A surface built from helices, strands and loops poses a mixed chemical problem. Its nonpolar side chains favor being covered, while its charged and polar groups give up water only at a cost, which a binder must repay with well-placed partners. Here that surface belongs to a bacterial phosphopantetheine adenylyltransferase, and the binder is a nanobody. All structures and outcomes below come from prediction; none has been measured.

Target sequence: MSASPLRCEVARLRRTRRASRRAIYPGSFDPVTYGHIDVIERAAHVFDEVIVAVANNIQKKPLFDTRERVAMLLESTKSIKGIRIDVFDGLVIDFAHKNNANVLIRGLRMVSDFEYEFQMALTNRRLAEDIETVFLMPSEGYSFLSSTLIKEAVSLGADVSSFVPEDVAKRLKKRLSSRRRQGA

Starting nanobody: QVQLQESGGGLVQAGGSLRLSCAASGRISNILEMGWFRQAPGKEREFVATIALYDDDTYYTDSVKGRFTISRDNAKNTVYLQMNSLKPDDTAVYYCAASNSIREVNIDPSDYKYWGQGTQVTVSS

The predicted pose of the binder on its target:
């Protein structure tokens, strides 16, 4: 029934630490894919809260603006509990600190991704020692998906409905069909 | 960061109407939702209405449904609160608020990062 003073103190500390298991999943999500959704679902099983953090100040011009990307994410993840969608700019480690999150989630699709992601994780650790990077791999069926490949495929007339949610596929087709008509 | 400037408050007779405006400036591309709260003397700040900037979906507290309408002008980065059939109980300082975060519906003051200075609405009996 009653625990010793030491056991009570340890239990109290564990409760406090477990109540703040929050992770950041940053990305451009331009657009979101089933690969991204799979990582979000997996992360939601591991952490108490997952912040899906949409990068606002990306260097390259995105196909969809930030509010469009958020709308697609909301529709695609509305059945997933324990997530929040935020917009951020600047360093992801600063965003993580502001949100009391000590874990960054990255998706690993292929071996070639590992070298870059490993270097980025080490860099982030040097910049913020209290933040850990966790890698999650999507299901085999989604391990090769990238937003860039999907956009290229749609612009060439391919059906991408097996790679992205229906709402996303419709938006891609609408956005990229006018580009195809403007080509030579 | 983001600045919010309210206008349109004032004194009105019961049954009358007012239209509040909130102009947003600064780094507004991060803003996903804007809304209105109010605070009567001696009470806590309470939610009134909100509008999602990504799909224009709206949500209202029960006491204002059918009387108040939240809307926006995307070109001017301005959100409006049309208040009709005003009652003395609507007397309060009205605050505009903005959020860069979405859960389901942002109805708690802590869901909002940016706030205006408030505008007084007084409804005389």
């Amino acid at each position: 029934m009653s625990a010793s003073p030491l056991r009570c103190e340890v239990a109290r500390l564990r409760r406090t630490r477990r109540a703040s298991r929050r992770a950041i999943y940053p990305g451009s999500f331009d657009p979101v894919t089933y690969g991204h959704i799979d990582v979000i679902e997996r992360a939601a099983h591991v952490f108490d809260e997952v912040i899906v953090a949409v990068a606002n100040n990306i260097q390259k011009k995105p196909l969809f603006d930030t509010r469009e990307r958020v709308a697609m994410l909301l529709e695609s993840t509305k059945s997933i509990k324990g997530i929040r969608i935020d917009v951020f700019d600047g360093l992801v480690i600063d965003f993580a600190h502001k949100n009391n999150a000590n874990v960054l989630i990255r998706g690993l699709r292929m071996v070639s991704d590992f070298e870059y992601e490993f270097q980025m994780a080490l860099t982030n650790r040097r910049l913020a020692e209290d933040i850990e990077t966790v890698f999650l791999m999507p299901s085999e069926g989604y391990s090769f998906l990238s937003s860039t490949l999907i956009k290229e495929a749609v612009s060439l007339g391919a059906d991408v409905s097996s790679f992205v949610p229906e709402d996303v596929a419709k938006r891609l087709k609408k956005r990229l069909s006018s580009r195809r008509r403007q080509g030579a | 960061q983001v600045q919010l400037q309210e206008s349109g408050g004032g004194l009105v007779q019961a049954g009358g109407s007012l239209r509040l405006s909130c102009a947003a400036s600064g780094r507004i591309s991060n803003i996903l939702e804007m809304g209105w709260f109010r605070q009567a003397p001696g009470k806590e700040r309470e939610f009134v209405a909100t509008i999602a900037l990504y799909d224009d979906d709206t949500y209202y507290t029960d006491s204002v449904k059918g009387r108040f309408t939240i809307s926006r002008d995307n070109a001017k980065n301005t959100v409006y609160l049309q208040m009709n059939s005003l009652k003395p109980d609507d007397t309060a300082v009205y605050y505009c608020a903005a959020s860069n975060s979405i859960r389901e519906v942002n109805i708690d003051p802590s869901d909002y990062k940016y706030w205006g200075q408030g505008t007084q609405v007084t409804v005389s009996s």

Residues are numbered sequentially along each chain, not by an antibody scheme. Mutations are always in the binder, and each candidate is compared with the parent sequence, the best design so far. The first parent has no reliably predicted position on the target.

## Candidate 1: L53Y and I102Y

In which direction do L53Y and I102Y push predicted binding? Downward. Aliphatic side chains in CDR2 and CDR3 become larger aromatic ones. Neither parent nor candidate docks convincingly, so contacts cannot explain the decline. Both mutations are dropped.

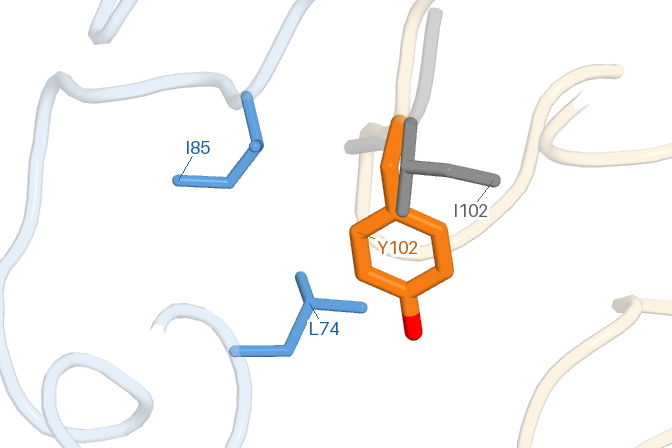
I102Y near target L74 and I85, with the old side chain in gray, the new one in orange and target residues in blue. These views use one predicted model apiece and draw its polar contacts as dashes; only those that persist from model to model count as bonds in the text.

## Candidate 2: I28S and R103F

How does predicted binding shift, if at all, with I28S and R103F? It shifts downward. CDR1 loses a hydrophobic side chain, and CDR3 trades a positive charge for a ring. Again there is no dependable complex to interpret, and the starting sequence remains the parent.

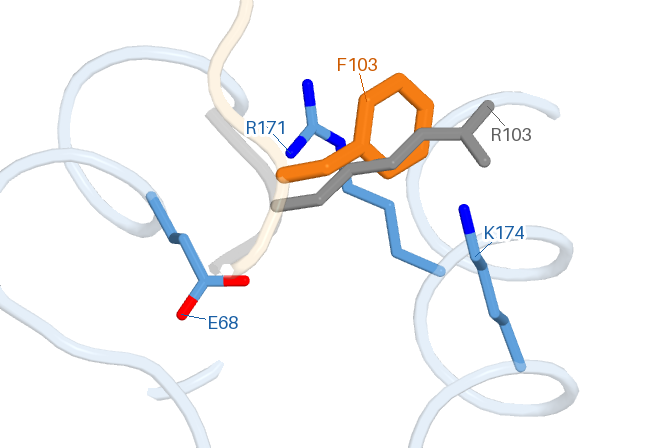
R103F near target E68, R171 and K174, with the old binder laid onto the new pose.

## Candidate 3: L32I

Is the L32I variant expected to keep, gain or lose binding? It is likely to gain a great deal. The nanobody now takes up a well-defined position, with I32 in CDR1 resting against target V70 and V87, on a helix and a strand.

Leucine and isoleucine have the same atoms, but isoleucine branches closer to the backbone. That shape may fit the target's valines better, or may steady the loop. L32I is carried forward.

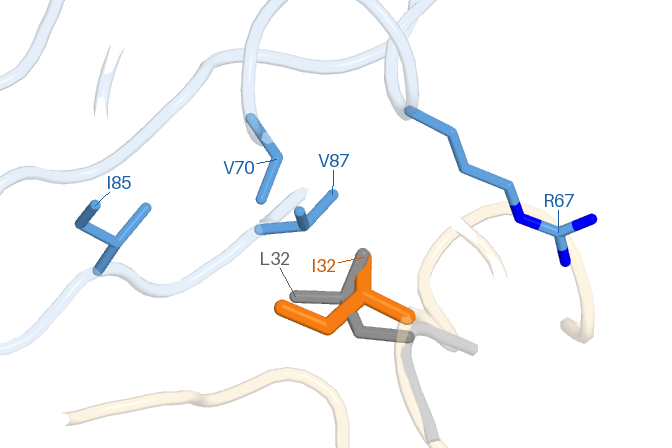
L32I beside target R67, V70, I85 and V87.

## Candidate 4: N30A and L53W

Which way do N30A and L53W move modelled binding? Steeply downward. In the parent, N30 of CDR1 hydrogen-bonds to target N56 and D89 and touches target V87, while L53 of CDR2 lies against target R67. Alanine cannot make those side-chain bonds, and tryptophan needs much more room. Either could explain why the docking becomes uncertain, and neither is kept.

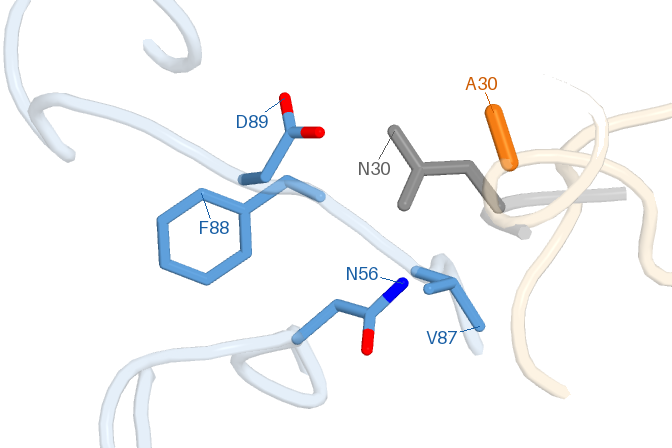
N30A near target N56, V87, F88 and D89, with the variant laid onto the parent's pose.

## Candidate 5: I28K and R103H

What shift in binding is predicted for I28K and R103H? A large one, downward, with no dependable complex. Binder I28 only grazes target R67, but lysine would bring a like charge toward it. Binder R103 forms a salt bridge with target E49 and lies along target R84 despite their shared charge. Histidine, shorter and mostly neutral, probably cannot keep that bridge. The parent stands.

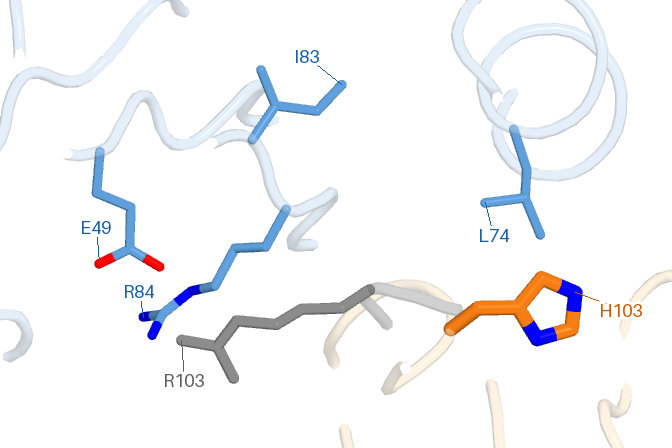
R103H near target E49, L74, I83 and R84, with the variant laid onto the parent's pose.

## Candidate 6: I32L and R103T

Should I32L with R103T keep, gain or lose binding? It is predicted to lose heavily. The first mutation undoes the change that settled the binder against target V70 and V87, and the second removes the charge paired with target E49. The reversion alone could account for the lost docking, so this says little about threonine. Both are discarded.

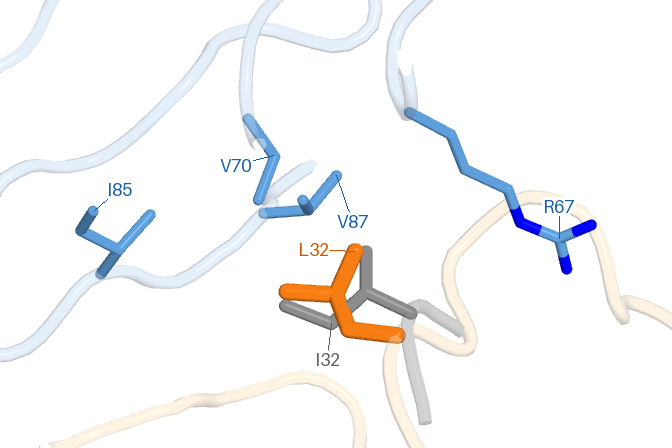
I32L beside target R67, V70, I85 and V87.

## Candidate 7: Y54Q and N100Y

In which direction do Y54Q and N100Y push expected binding? Far downward. The parent's Y54, in CDR2, spreads across target R67, V70, A71 and L74, a largely nonpolar helical face that glutamine would cover poorly. N100, in CDR3, hydrogen-bonds to the backbone of target V87 through both its own backbone and its side chain. Tyrosine there removes the side-chain amide and adds bulk. The candidate finds no clear position and is set aside.

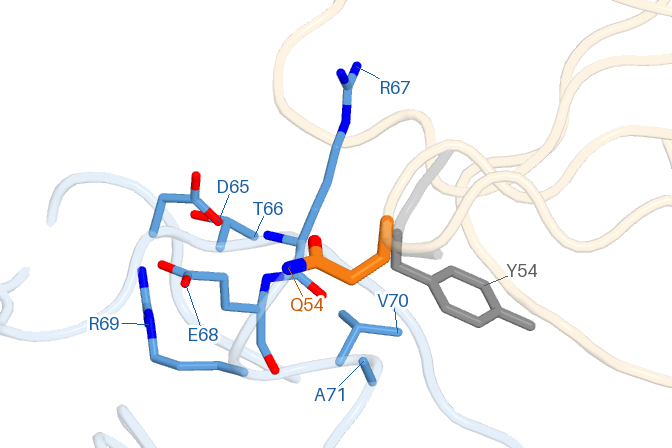
Y54Q near target R67, E68, V70 and A71, with the variant laid onto the parent's pose.

## Candidate 8: I102T and E104R

How does computed binding shift with I102T and E104R, both in CDR3? It shifts strongly upward. T102 keeps the backbone-to-backbone hydrogen bond that I102 made with target I85, and now also leans on target L74. Where E104 had no lasting contact, R104 lies against target L74 and hydrogen-bonds to its backbone, as well as to the backbone and side chain of target T77.

Arginine plausibly suits this helix because its long stem can cover a leucine while its tip donates hydrogen bonds to carbonyl oxygens. The two mutations are not tested apart, so they share the credit, and both join the parent sequence.

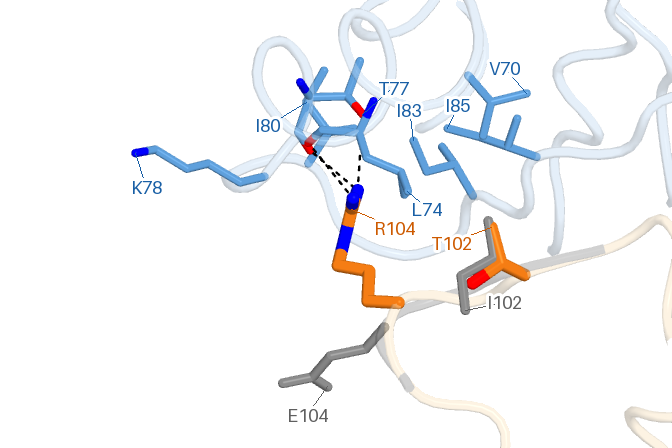
I102T and E104R near target V70, L74, T77, K78 and I85.

## Candidate 9: L53Y and Y54M

Is binding likely to hold, rise or fall with L53Y and Y54M? The prediction is a sharp fall. The parent's L53 touches target R67, and Y54 covers the helix from target R67 to L74. Methionine is hydrophobic but has no flat ring, and tyrosine at 53 may crowd its surroundings. The complex becomes uncertain, and CDR2 stays as it was.

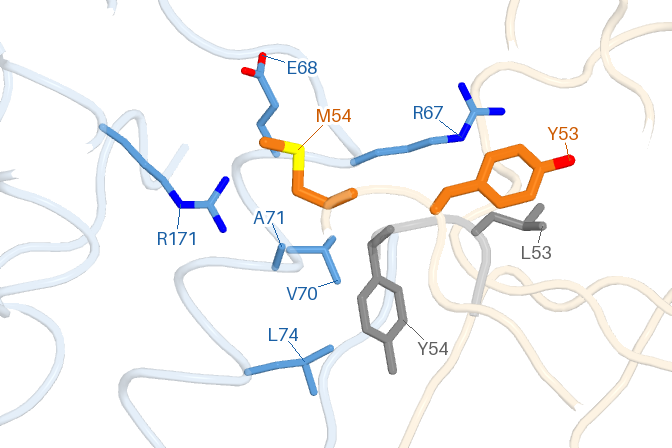
L53Y and Y54M near target R67, V70, A71 and L74.

## Candidate 10: S101I and R104Y

Where do S101I and R104Y take predicted binding? A long way down. S101, in CDR3, hydrogen-bonds to R84 and D86 on the target's strand, and isoleucine has no hydroxyl to offer them. Tyrosine at 104 is unlikely to reproduce arginine's bonds to target L74 and T77. No convincing arrangement emerges, so neither mutation is retained.

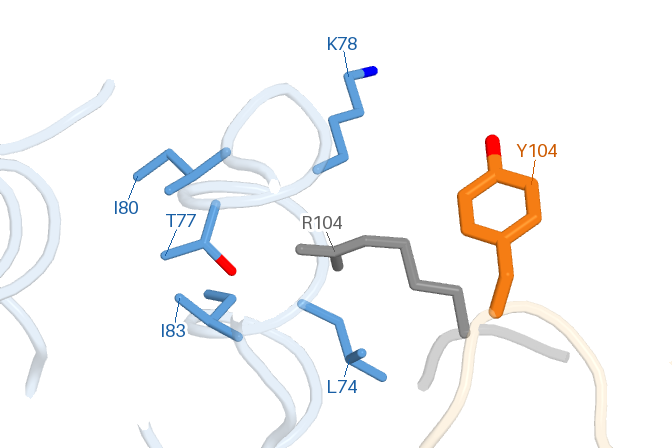
R104Y near target L74, T77, K78, I80 and I83.

## Candidate 11: S29Y and S101I

How is binding expected to shift with S29Y and S101I? Sharply downward. S29, in CDR1, hydrogen-bonds to target N56 through both backbone and side chain, a close approach that a large ring could disrupt. S101I again removes the hydroxyl serving target R84 and D86, and may be enough by itself to unsettle the complex. The parent is unchanged.

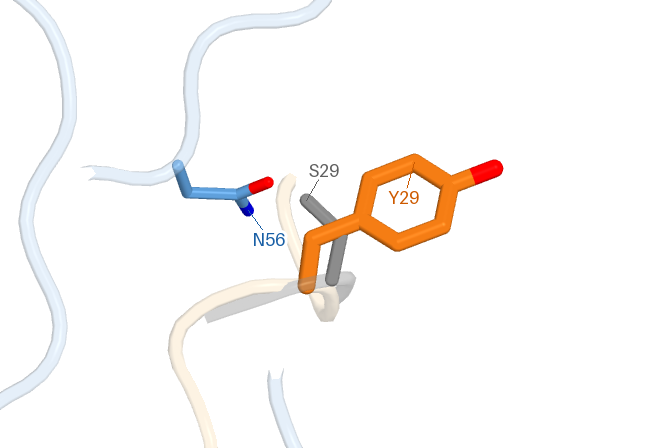
S29Y near target N56, with the variant laid onto the parent's pose.

## Candidate 12: I32Y

Is the I32Y variant expected to keep, gain or lose binding? It is likely to lose a great deal. The snug contact of binder I32 with target V70 and V87 gives way to uncertain docking. Tyrosine is probably too large here, and since leucine also fares poorly, shape seems to matter as well as size. Isoleucine stays.

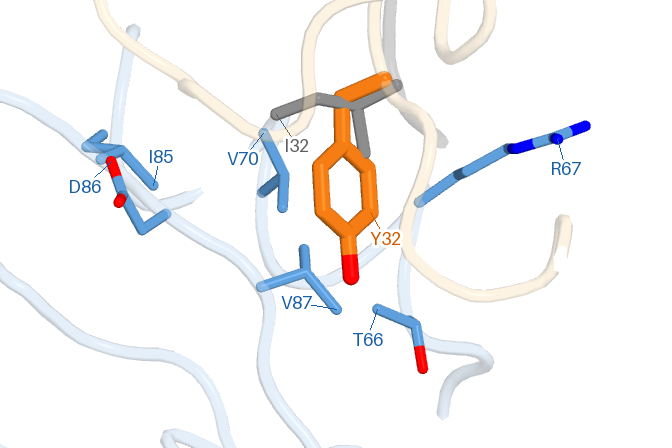
I32Y near target R67, V70, I85 and V87, with the variant laid onto the parent's pose.

## Candidate 13: S101N

In which direction does S101N push modelled binding? Steeply downward. Asparagine can donate and accept hydrogen bonds, yet this mutation alone leaves the binder without a settled position. Polarity is evidently not enough: the bonds to target R84 and D86 seem to need serine's short reach and small size. Serine is kept.

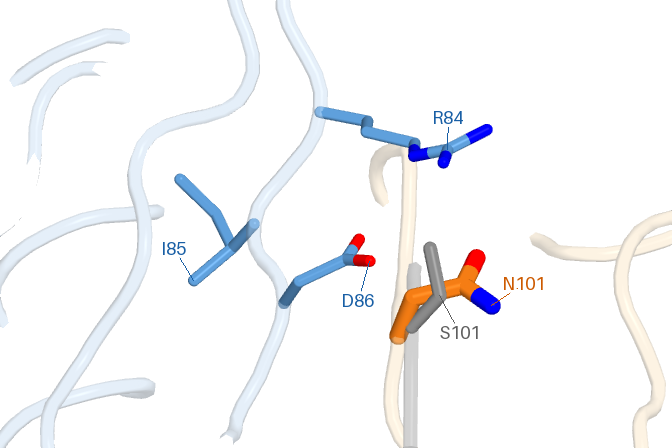
S101N beside target R84, I85 and D86.

## Candidate 14: N30R and A52N

What happens to predicted binding with N30R and A52N? It drops greatly. Arginine might seem a natural partner for target D89, but it is much longer than N30, which reaches target N56, V87 and D89 together. A52, in CDR2, has no regular contact with the target, so any harm there may be indirect. The docking is lost and the pair is rejected.

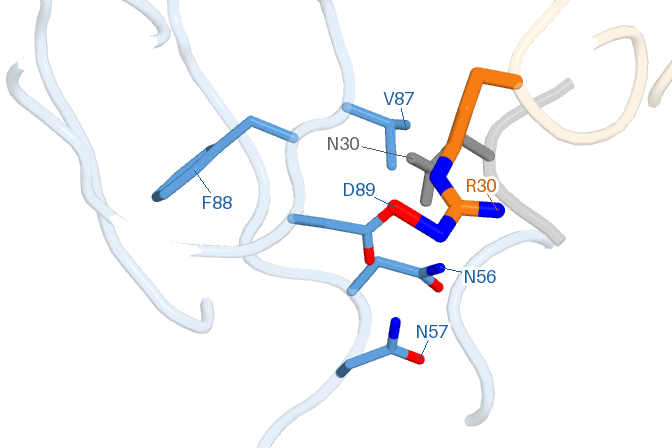
N30R near target N56, N57, V87, F88 and D89.

## Candidate 15: N30Q and I32F

Would N30Q with I32F keep, gain or lose binding? A large loss is predicted. Glutamine preserves the amide but adds a carbon, which may misalign it with target N56 and D89. Phenylalanine, like tyrosine, may overfill the space by target V70 and V87. The model cannot place this candidate reliably, and the parent remains.

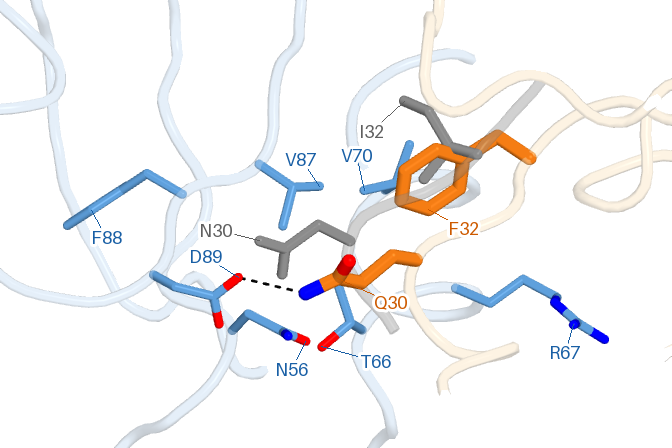
N30Q and I32F near target N56, V70, V87 and D89.

## Candidate 16: I31N and S101F

Which way do I31N and S101F move computed binding? Far downward. I31, in CDR1, bonds to target R67 through its backbone, so contacts do not show why its side chain would matter. Phenylalanine at 101 is bulky and cannot hydrogen-bond to target R84 and D86, which fits the apparent need for serine. The complex is again ill-defined, and both are dropped.

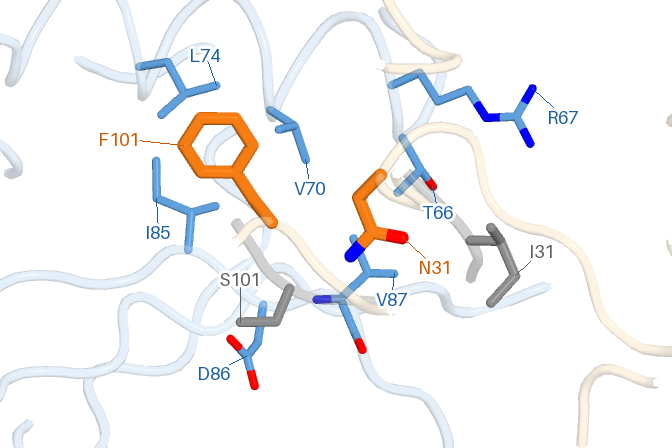
I31N and S101F near target R67, V70, I85 and D86, with the variant laid onto the parent's pose.

## Candidate 17: I31E and N100V

How does binding shift in the prediction for I31E and N100V? Strongly downward, with no trustworthy docking. Valine at 100 gives up the side-chain bond to the backbone of target V87. Glutamate at 31 could in principle keep the backbone bond to target R67, but its charge might disturb CDR1. The effects cannot be separated, and neither mutation is adopted.

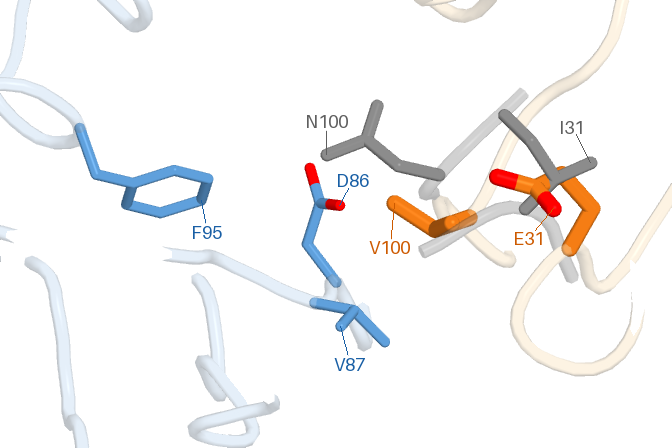
I31E and N100V near target D86, V87 and F95.

## Candidate 18: I28V and E33V

Is the variant with I28V and E33V, both in CDR1, expected to keep, gain or lose binding? It is likely to gain. V28 only brushes target R67, as I28 did, and position 33 makes no persistent target contact before or after. The new interaction is elsewhere: binder K113, in CDR3, forms a salt bridge with target D86, though near the like charge of target R84.

Removing the binder's E33 might free that lysine or adjust the loops, but the contacts establish no cause, and neither mutation is tested alone. Both are carried forward.

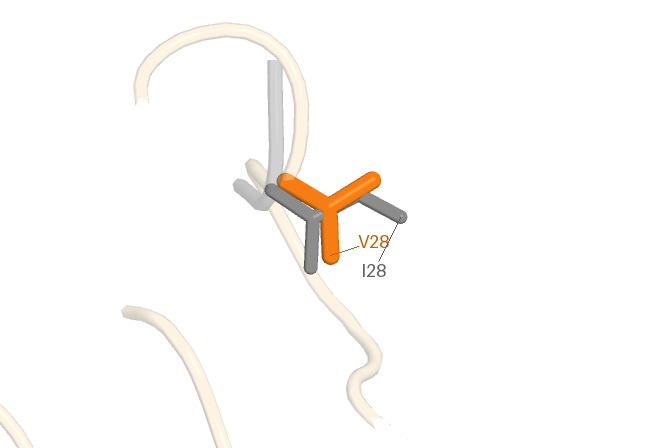
I28V, with no target residue close enough to be drawn.

## The resulting design

The best design overall is candidate 18, which carries I28V, L32I, E33V, I102T and E104R. It has a confidently modelled interface and is predicted to bind far better than the start.

Final nanobody: QVQLQESGGGLVQAGGSLRLSCAASGRVSNIIVMGWFRQAPGKEREFVATIALYDDDTYYTDSVKGRFTISRDNAKNTVYLQMNSLKPDDTAVYYCAASNSTRRVNIDPSDYKYWGQGTQVTVSS

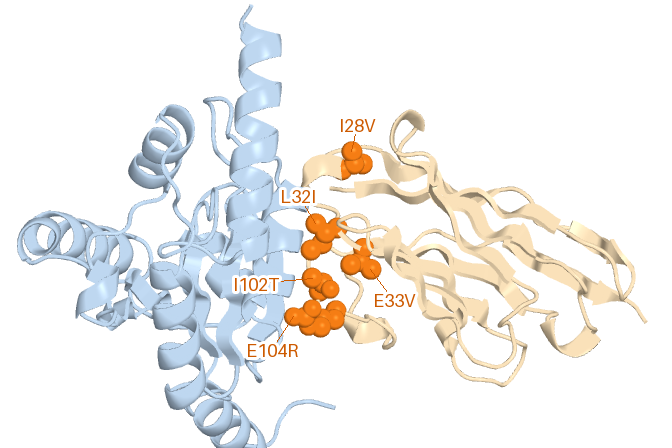
The whole final complex, with the target in pale blue, the binder in pale orange and side chains that differ from the start as orange spheres.

## What this target wants

The predictions favor precisely shaped cover for the target's nonpolar patch. The clearest case is binder I32 against target V70 and V87, where both leucine and tyrosine fare much worse. Nearby, the favored design lays the ring of Y54 across the target helix and L53 against target R67.

Along the target's strand, they favor backbone pairing and compact polar side chains: binder N100 with target V87, S101 with target R84 and D86, and T102 with target I85. Binder S29 and N30 do similar work at the target's loops, both bonding to N56 and the latter also to D89.

Long, positive side chains suit the margins. Binder R27, R103 and K113 pair with target D89, E49 and D86, respectively. Binder R104 covers target L74 and bonds to its backbone, although its bonds to target T77 are absent from the final model.

The predictions argue against aromatic rings at binder position 32 and against enlarging S101, even with a polar residue. They also discourage added bulk at 29 and 53 and replacement of N30, I31, Y54, N100, R103 or R104, though that evidence comes only from paired mutations and is less certain.